Target, Immunity protein 50 from Flavobacterium terrigena: MLAPKNIGNSFYMIEEILNRYESFSDSLISKICYERSNQNDGKIEVFIRCMNAYNDYQFESIKLVLTDVIEFRLIENNPFSALVVNSALLIKQDDFIIIDFFPDIFNEGLKLNSESDFMIRAKGINYQVLK

Starting design, a 77-residue minibinder: DDDDSRDDSDREEDREKMLKRFRGMLDEISDNDDDDFDFEIDFLKNFADNFDDLDDEEIRALRLLLNPLLKKYIRKQ

Modelled complex:
């Protein structure tokens, strides 16, 4: 009998997302929605067409939902193409989550890009498969 | 004098993953019944059918050809 894992919801969700979609490699962002009201903290929804490694790399559409947004950066430098993700960095840092769709790439991995054109810092993350 | 045994196992796993990703991208593009890409799709399907005969340089070249095609496909979505 395996011992229960003692991990938080956001850490488990991060591993789930990264493994299922392989860090969003070769993924396509088609829509980004930001919502804030005087009644709710900020929310960002990212609509992504991505391959599901658990389903023979077939493309599916998902909605990635970032809640309680602390900050985000979005700079549109190329108005003639959709945002293509080579590899996204998705990590937990202290009490928040960072996703960077244009991280710095090094021999041993990905690092946060202080000049990233698209990054979000938030307290929660989940996703929903769309039809 | 590197030990190639680990590299051969990792290389075979990498090739199988790349083939699955390659077919996934081609399926996505061809499932949309887009006549604009018929020649490119047919050309790339031929390489996928002969994937076991390709060396690493040929596989890397196929990925470089597929990325621009995928970008053109998404701009149409």
């Amino acid at each position: 009998m395996l011992a229960p894992k003692n991990i938080g919801n956001s850490f488990y969700m991060i591993e789930e997302i990264l493994n299922r979609y392989e860090s969003f490699s070769d993924s396509l962002i088609s829509k980004i929605c930001y919502e804030r009201s005087n009644q709710n903290d900020g929310k960002i929804e990212v609509f992504i067409r991505c391959m599901n490694a658990y389903n023979d790399y077939q493309f599916e559409s998902i909605k990635l939902v970032l809640t309680d947004v602390i900050e985000f950066r979005l700079i549109e430098n190329n108005p003639f193409s959709a945002l293509v993700v080579n590899s996204a960095l998705l990590i937990k840092q202290d009490d928040f989550i960072i996703i960077d769709f244009f991280p710095d790439i090094f021999n041993e991995g990905l690092k946060l890009n202080s000049e990233s054109d698209f990054m979000i810092r938030a307290k929660g993350i989940n996703y929903q498969v769309l039809k | 004098d590197d030990d190639d045994s680990r590299d051969d196992s990792d290389r075979e796993e990498d090739r199988e993953k790349m083939l699955k990703r390659f077919r996934g991208m081609l399926d996505e593009i061809s499932d949309n019944d887009d006549d604009d890409f018929d020649f490119e799709i047919d050309f790339l399907k031929n390489f996928a059918d002969n994937f076991d005969d390709l060396d690493d340089e040929e596989i890397r070249a196929l990925r470089l050809l597929l990325n621009p095609l995928l970008k053109k496909y998404i701009r149409k979505q």

The site spans strands and loops of the target. From the binder's first helix, K17 and R21 form salt bridges with target E22, and both join K20 against target Y57. R21 also pairs with target D26. Binder M25 rests on target D26, M51 and F59, and binder E28 pairs with target R49. From the third helix, R63 pairs with target D26, I74 meets target L28 and A82, and R75 lies against target F80 and S81.

Every structure and binding outcome here is predicted, and none is measured. Each variant is compared with the baseline, the best design so far. Numbered positions always belong to the binder.

## Positions 17 and 75

Is complex formation favoured or disfavoured by K to E at position 17 with R to K at 75?

Result: Predicted to be disfavoured, so the baseline stays. The variant has no reliable pose. Glutamate may repel target E22, the lysine's former partner, though the replacement at 75 could also contribute.

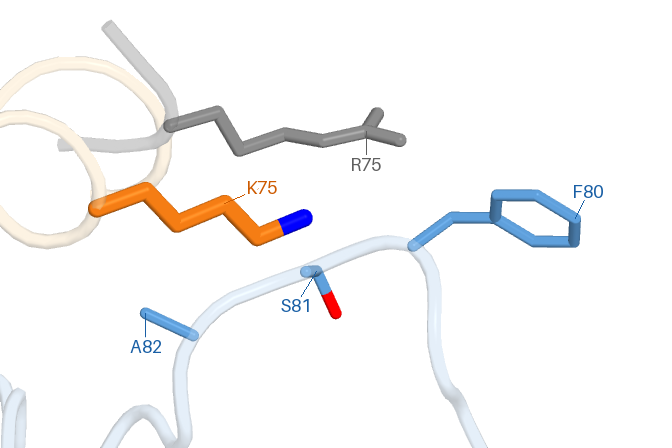
R to K at 75 near target F80, S81 and A82, overlaid on the baseline pose, with the old side chain gray, the new orange and the target blue. In every panel, a dashed line is a polar contact in that particular model; the text goes by what most predictions agree on, which may be fewer bonds.

## Positions 24, 63, 67 and 73

Does combining G to S at position 24, R to Y at 63, N to K at 67 and Y to F at 73 strengthen binding?

Result: Yes, predicted binding strengthens, and this becomes the baseline. Serine's hydroxyl, which glycine lacks, offers a partner for target Y57, and S24 hydrogen-bonds to that backbone. The salt bridge with target D26 passes from position 63 to K67, while 73 makes no lasting contact. The credit cannot be divided.

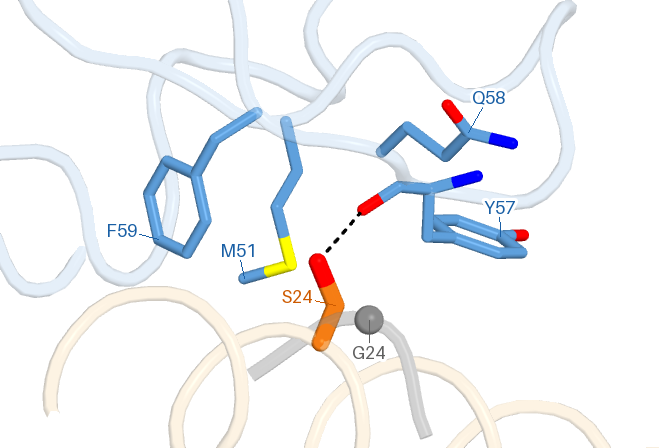
G to S at 24 beside target M51, Y57, Q58 and F59.

## Positions 71 and 75

How would binding shift with K to T at position 71 and R to Q at 75?

Result: It would probably not shift, and the baseline stays. Threonine touches target V84 as lysine does, and glutamine keeps target S81 but loses F80. Neither positive charge seems essential.

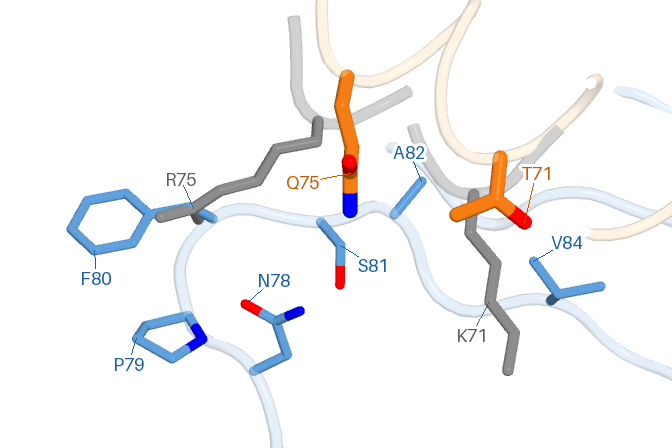
K to T at 71 and R to Q at 75 near target F80, S81 and V84.

## Positions 21, 24 and 71

Is the variant with R to K at position 21, S to E at 24 and K to R at 71 predicted to bind better?

Result: No, predicted far worse, with no dependable pose, and it is dropped. Baseline R21 engages target E22, D26 and the S25 backbone, a network lysine may be unable to span. Glutamate may also crowd the space serine occupies beside target Y57.

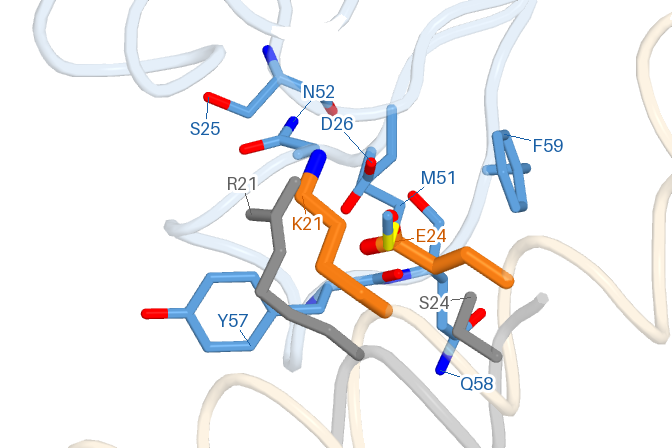
R to K at 21 and S to E at 24 near target D26, M51 and Y57, overlaid on the baseline pose.

## Positions 25 and 28

Do M to L at position 25 and E to D at 28 favour or disfavour the complex?

Result: They are predicted to disfavour it and are discarded. The pose becomes uncertain. Branched leucine may fit target M51 and F59 less well than flexible methionine, and the shorter aspartate may lose its packing against target R49 and F59.

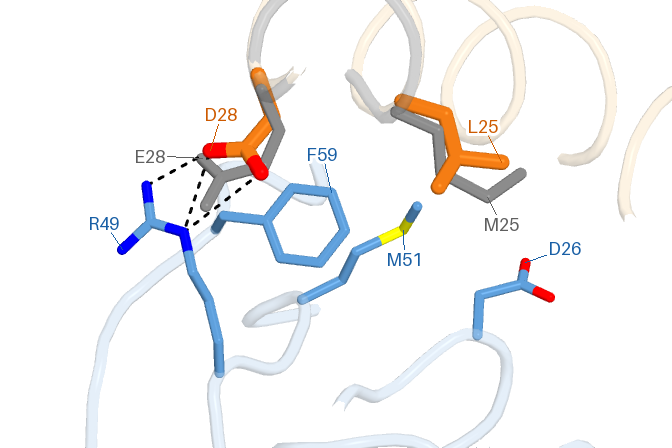
M to L at 25 and E to D at 28 near target D26, R49, M51 and F59.

## Positions 17 and 28

Does K to I at position 17 with E to M at 28 strengthen binding?

Result: No, predicted binding stays about the same, as does the baseline. The salt bridges to target E22 and R49 disappear. However, isoleucine still touches target Y57, and methionine covers target R49 and F59 and adds L28. Nonpolar packing may compensate for the lost charge pairs.

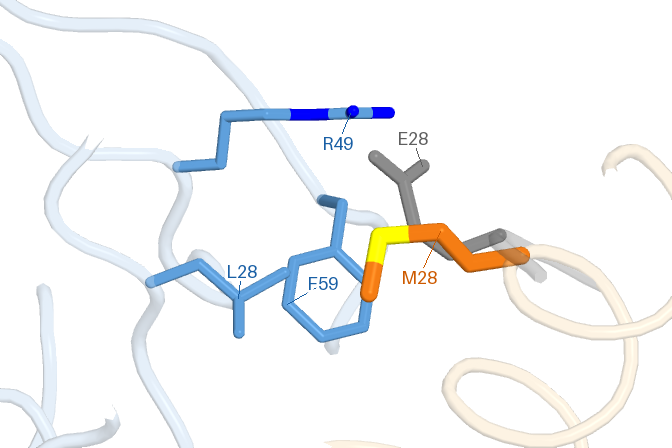
E to M at 28 beside target L28, R49 and F59.

## Positions 67 and 75

How would binding shift if the binder took on K to R at position 67 and R to A at 75?

Result: It would probably strengthen, making this the baseline. R67 keeps the salt bridge to target D26 and also lies against it. Alanine gives up target F80 and S81, while binder S24 gains contact with target F59. Removing the long side chain may let the helices settle differently.

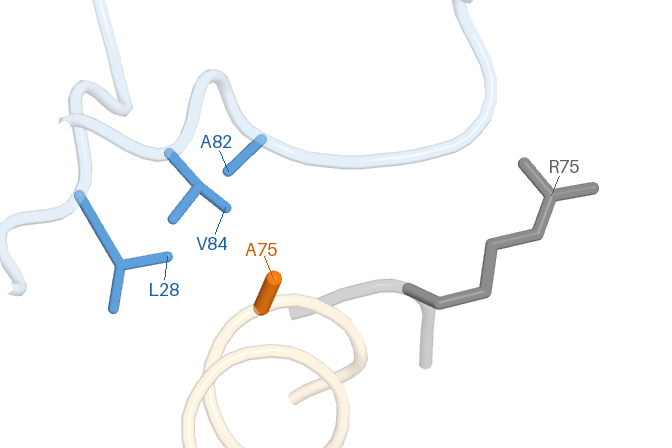
R to A at 75 near target L28, A82 and V84, with the old binder overlaid on the new pose.

## Positions 28 and 63

Is the variant with E to G at position 28 and Y to L at 63 the better predicted binder?

Result: No, predicted far worse, without a credible pose, and it is set aside. Glycine has no side chain for target R49 and F59 and can loosen a helix. Leucine cannot supply the hydrogen bond that Y63 now makes to target D26. Either loss could matter.

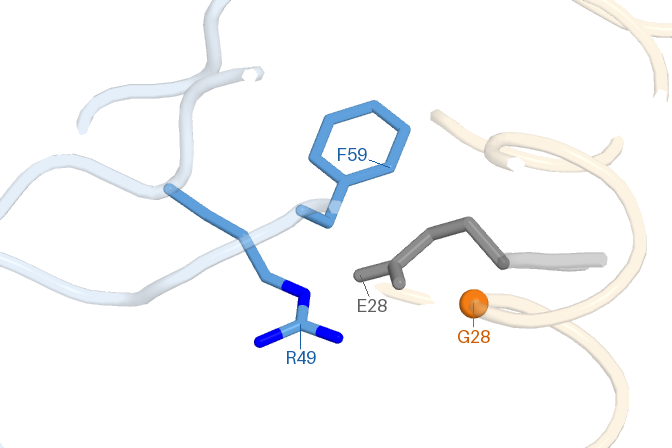
E to G at 28 beside target R49 and F59.

## Positions 21, 24, 28 and 74

Is the complex favoured or disfavoured by R to Y at position 21, S to E at 24, E to R at 28 and I to Q at 74?

Result: Strongly disfavoured in the prediction, so the baseline holds. No convincing pose emerges. Tyrosine cannot form salt bridges with target E22 and D26, glutamate may crowd target Y57, and arginine would face the like charge of target R49. Glutamine brings polarity to target L28 and F59. No single cause is isolated.

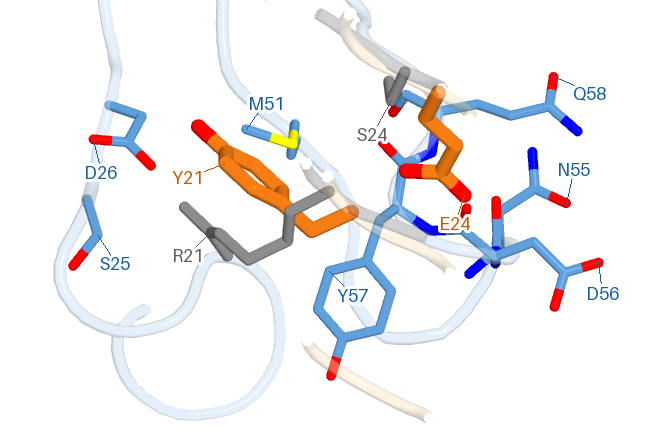
R to Y at 21 and S to E at 24 near target D26, M51 and Y57, overlaid on the baseline pose.

## Positions 17 and 25

Does K to N at position 17 with M to G at 25 strengthen binding?

Result: No, predicted binding gets much weaker, and neither is kept. Asparagine retains target Y57 but loses E22, and glycine only grazes target M51 and F59. Binder K71 also loses its salt bridge to target D26. Since an earlier variant tolerates an uncharged 17, the missing methionine is the likelier cause.

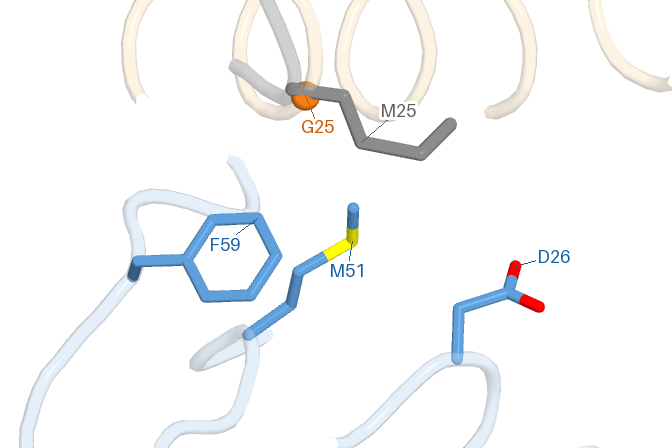
M to G at 25 beside target D26, M51 and F59.

## Positions 17 and 25 again

How would binding shift with K to E at position 17 and M to K at 25?

Result: It would likely weaken sharply, and the baseline stays. The variant cannot be placed reliably. Glutamate would face acidic target E22, and lysine would put a charge against nonpolar target M51 and F59, both plausible penalties.

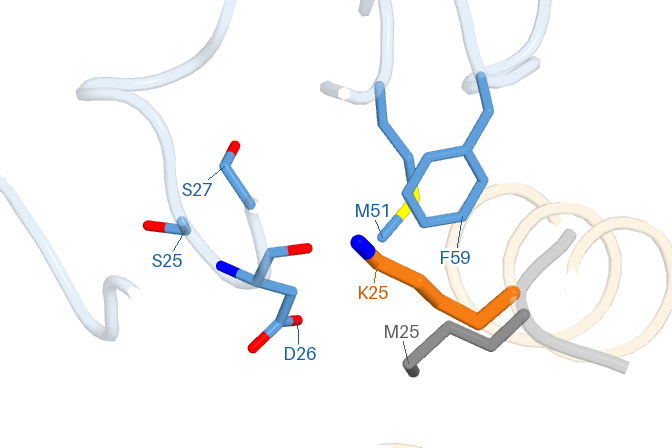
M to K at 25 near target D26, M51 and F59, overlaid on the baseline pose.

## Positions 66, 71 and 74

Is the variant with L to I at position 66, K to I at 71 and I to A at 74 predicted to bind better?

Result: Yes, predicted better, and it becomes the baseline. I71 gives up lysine's polar links to target D26 and N86, keeps V84 and adds F80, nonpolar partners that suit it. A74 only brushes the target, and 66 stays clear. Binder S24 now reaches target M51, and binder L70 reaches target D26, suggesting that less bulk at 74 allows a different fit.

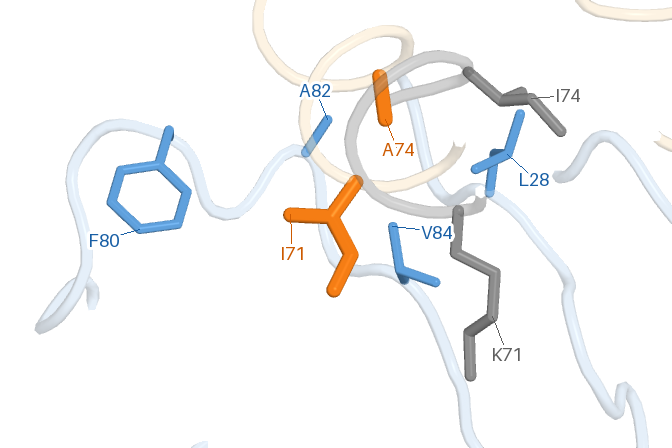
K to I at 71 and I to A at 74 near target L28, F80, A82 and V84, with the old binder overlaid on the new pose.

## Positions 25, 73, 74 and 75

Is complex formation favoured or disfavoured by M to W at position 25, F to M at 73 and A to L at both 74 and 75?

Result: Predicted to be strongly disfavoured, so none is kept. Tryptophan retains methionine's partners, and the leucines gain target L28, F80 and L83. But position 73 loses its baseline contact with target L28, and the recent gains at binder S24 and L70 vanish. The added bulk may prop the helices away.

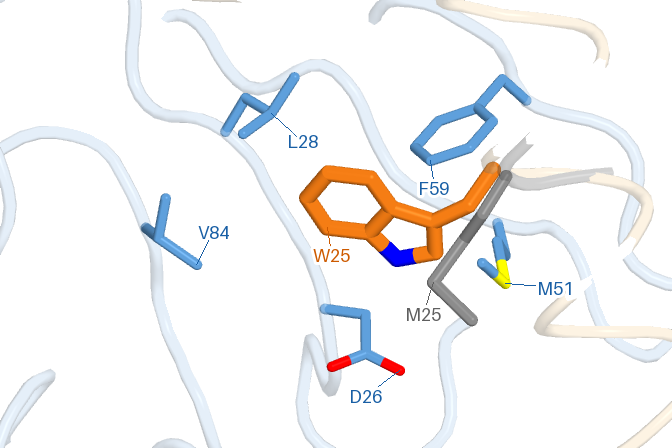
M to W at 25 among target D26, L28, M51, F59 and V84.

## Positions 67 and 68

Does R to K at position 67 with P to A at 68 strengthen binding?

Result: Yes, stronger binding is predicted, and both enter the baseline. Lysine keeps the salt bridge to target D26 and adds a hydrogen bond to target N86. Position 68 has no lasting contact, but removing proline may regularise the helix. This reverses an earlier replacement at 67, so neither basic residue is clearly superior.

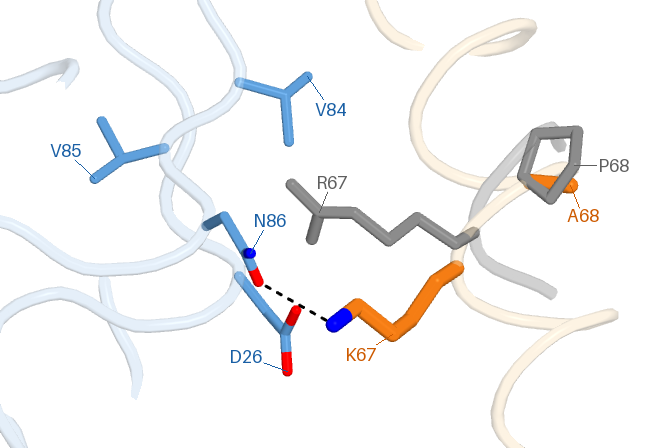
R to K at 67 and P to A at 68 near target D26, V84, V85 and N86.

## Positions 12 and 47

How would binding shift with E to A at position 12 and F to L at 47?

Result: It would probably strengthen, and this becomes the baseline. Neither position holds a contact before or after. Binder Y63 gains packing against target D26, but the contacts do not explain how.

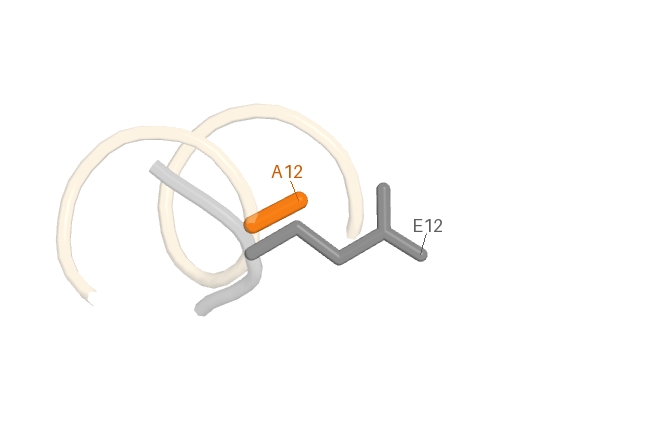
E to A at 12, with no target residue close enough to draw.

## Positions 7 and 14

Is the variant with D to S at position 7 and D to K at 14 predicted to bind better?

Result: No, predicted comparable, and it is not adopted. Both first-helix positions stay off the target, which may be why the altered charge matters little.

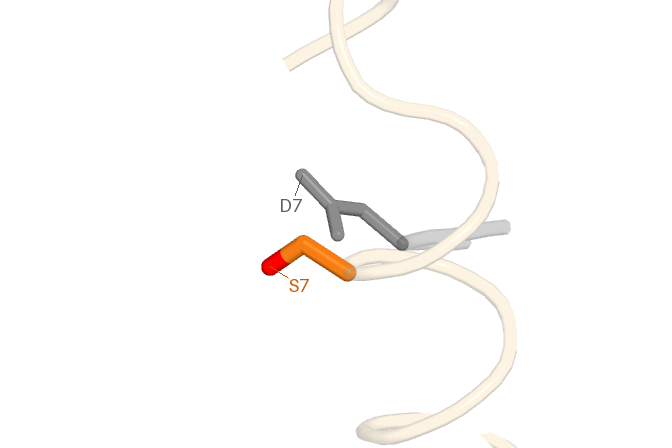
D to S at 7, with no target residue close enough to draw.

## Positions 5 and 38

Do S to G at position 5 and D to L at 38 favour or disfavour the complex?

Result: Neither; predicted formation is unaffected, and the baseline stays. These positions, in the first and second helices, engage the target in neither design.

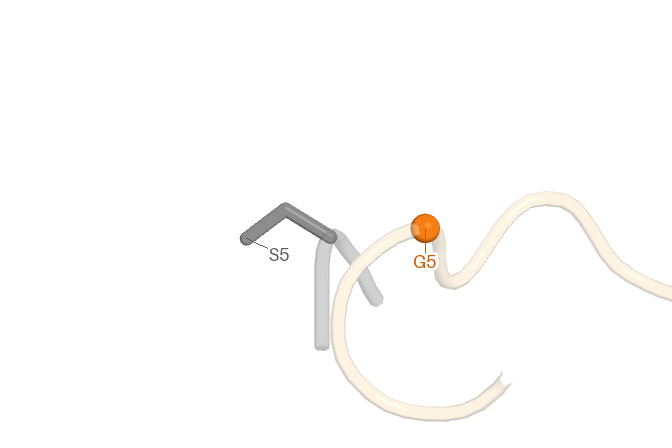
S to G at 5, with no target residue close enough to draw.

## What does this target want?

The best design is the baseline reached with the replacements at 12 and 47. It has a confidently modelled interface and is predicted to bind far better than the start.

Final sequence: DDDDSRDDSDRAEDREKMLKRFRSMLDEISDNDDDDFDFEIDFLKNLADNFDDLDDEEIRALYLLIKALLIKFAAKQ

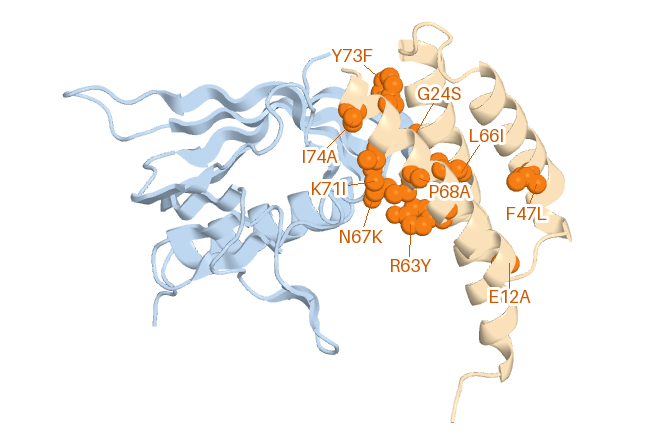
The whole final complex, with the target pale blue, the binder pale orange and side chains that differ from the start as orange spheres.

On the first helix, the predictions favour arginine at 21 for target E22 and D26, small polar serine at 24 for the target Y57 backbone, and flexible, nonpolar methionine at 25 for target M51 and F59. Binder K20 pairs with target D56. Positions 17 and 28 accept either complementary charges or, tested together, isoleucine and methionine.

On the third helix, they favour tyrosine at 63 and a basic residue at 67 around target D26. Nonpolar L70 and F73 cover target L28, and I71 covers target V84. Alanines suit 74 and 75, with A74 close enough for a backbone hydrogen bond to target A82.

Because replacements always come in groups, individual preferences remain inferences. The predictions argue against glutamate at 17 or 24, abandoning R21 or M25, a short or positive side chain at 28, and adding bulk at 25, 74 and 75 together.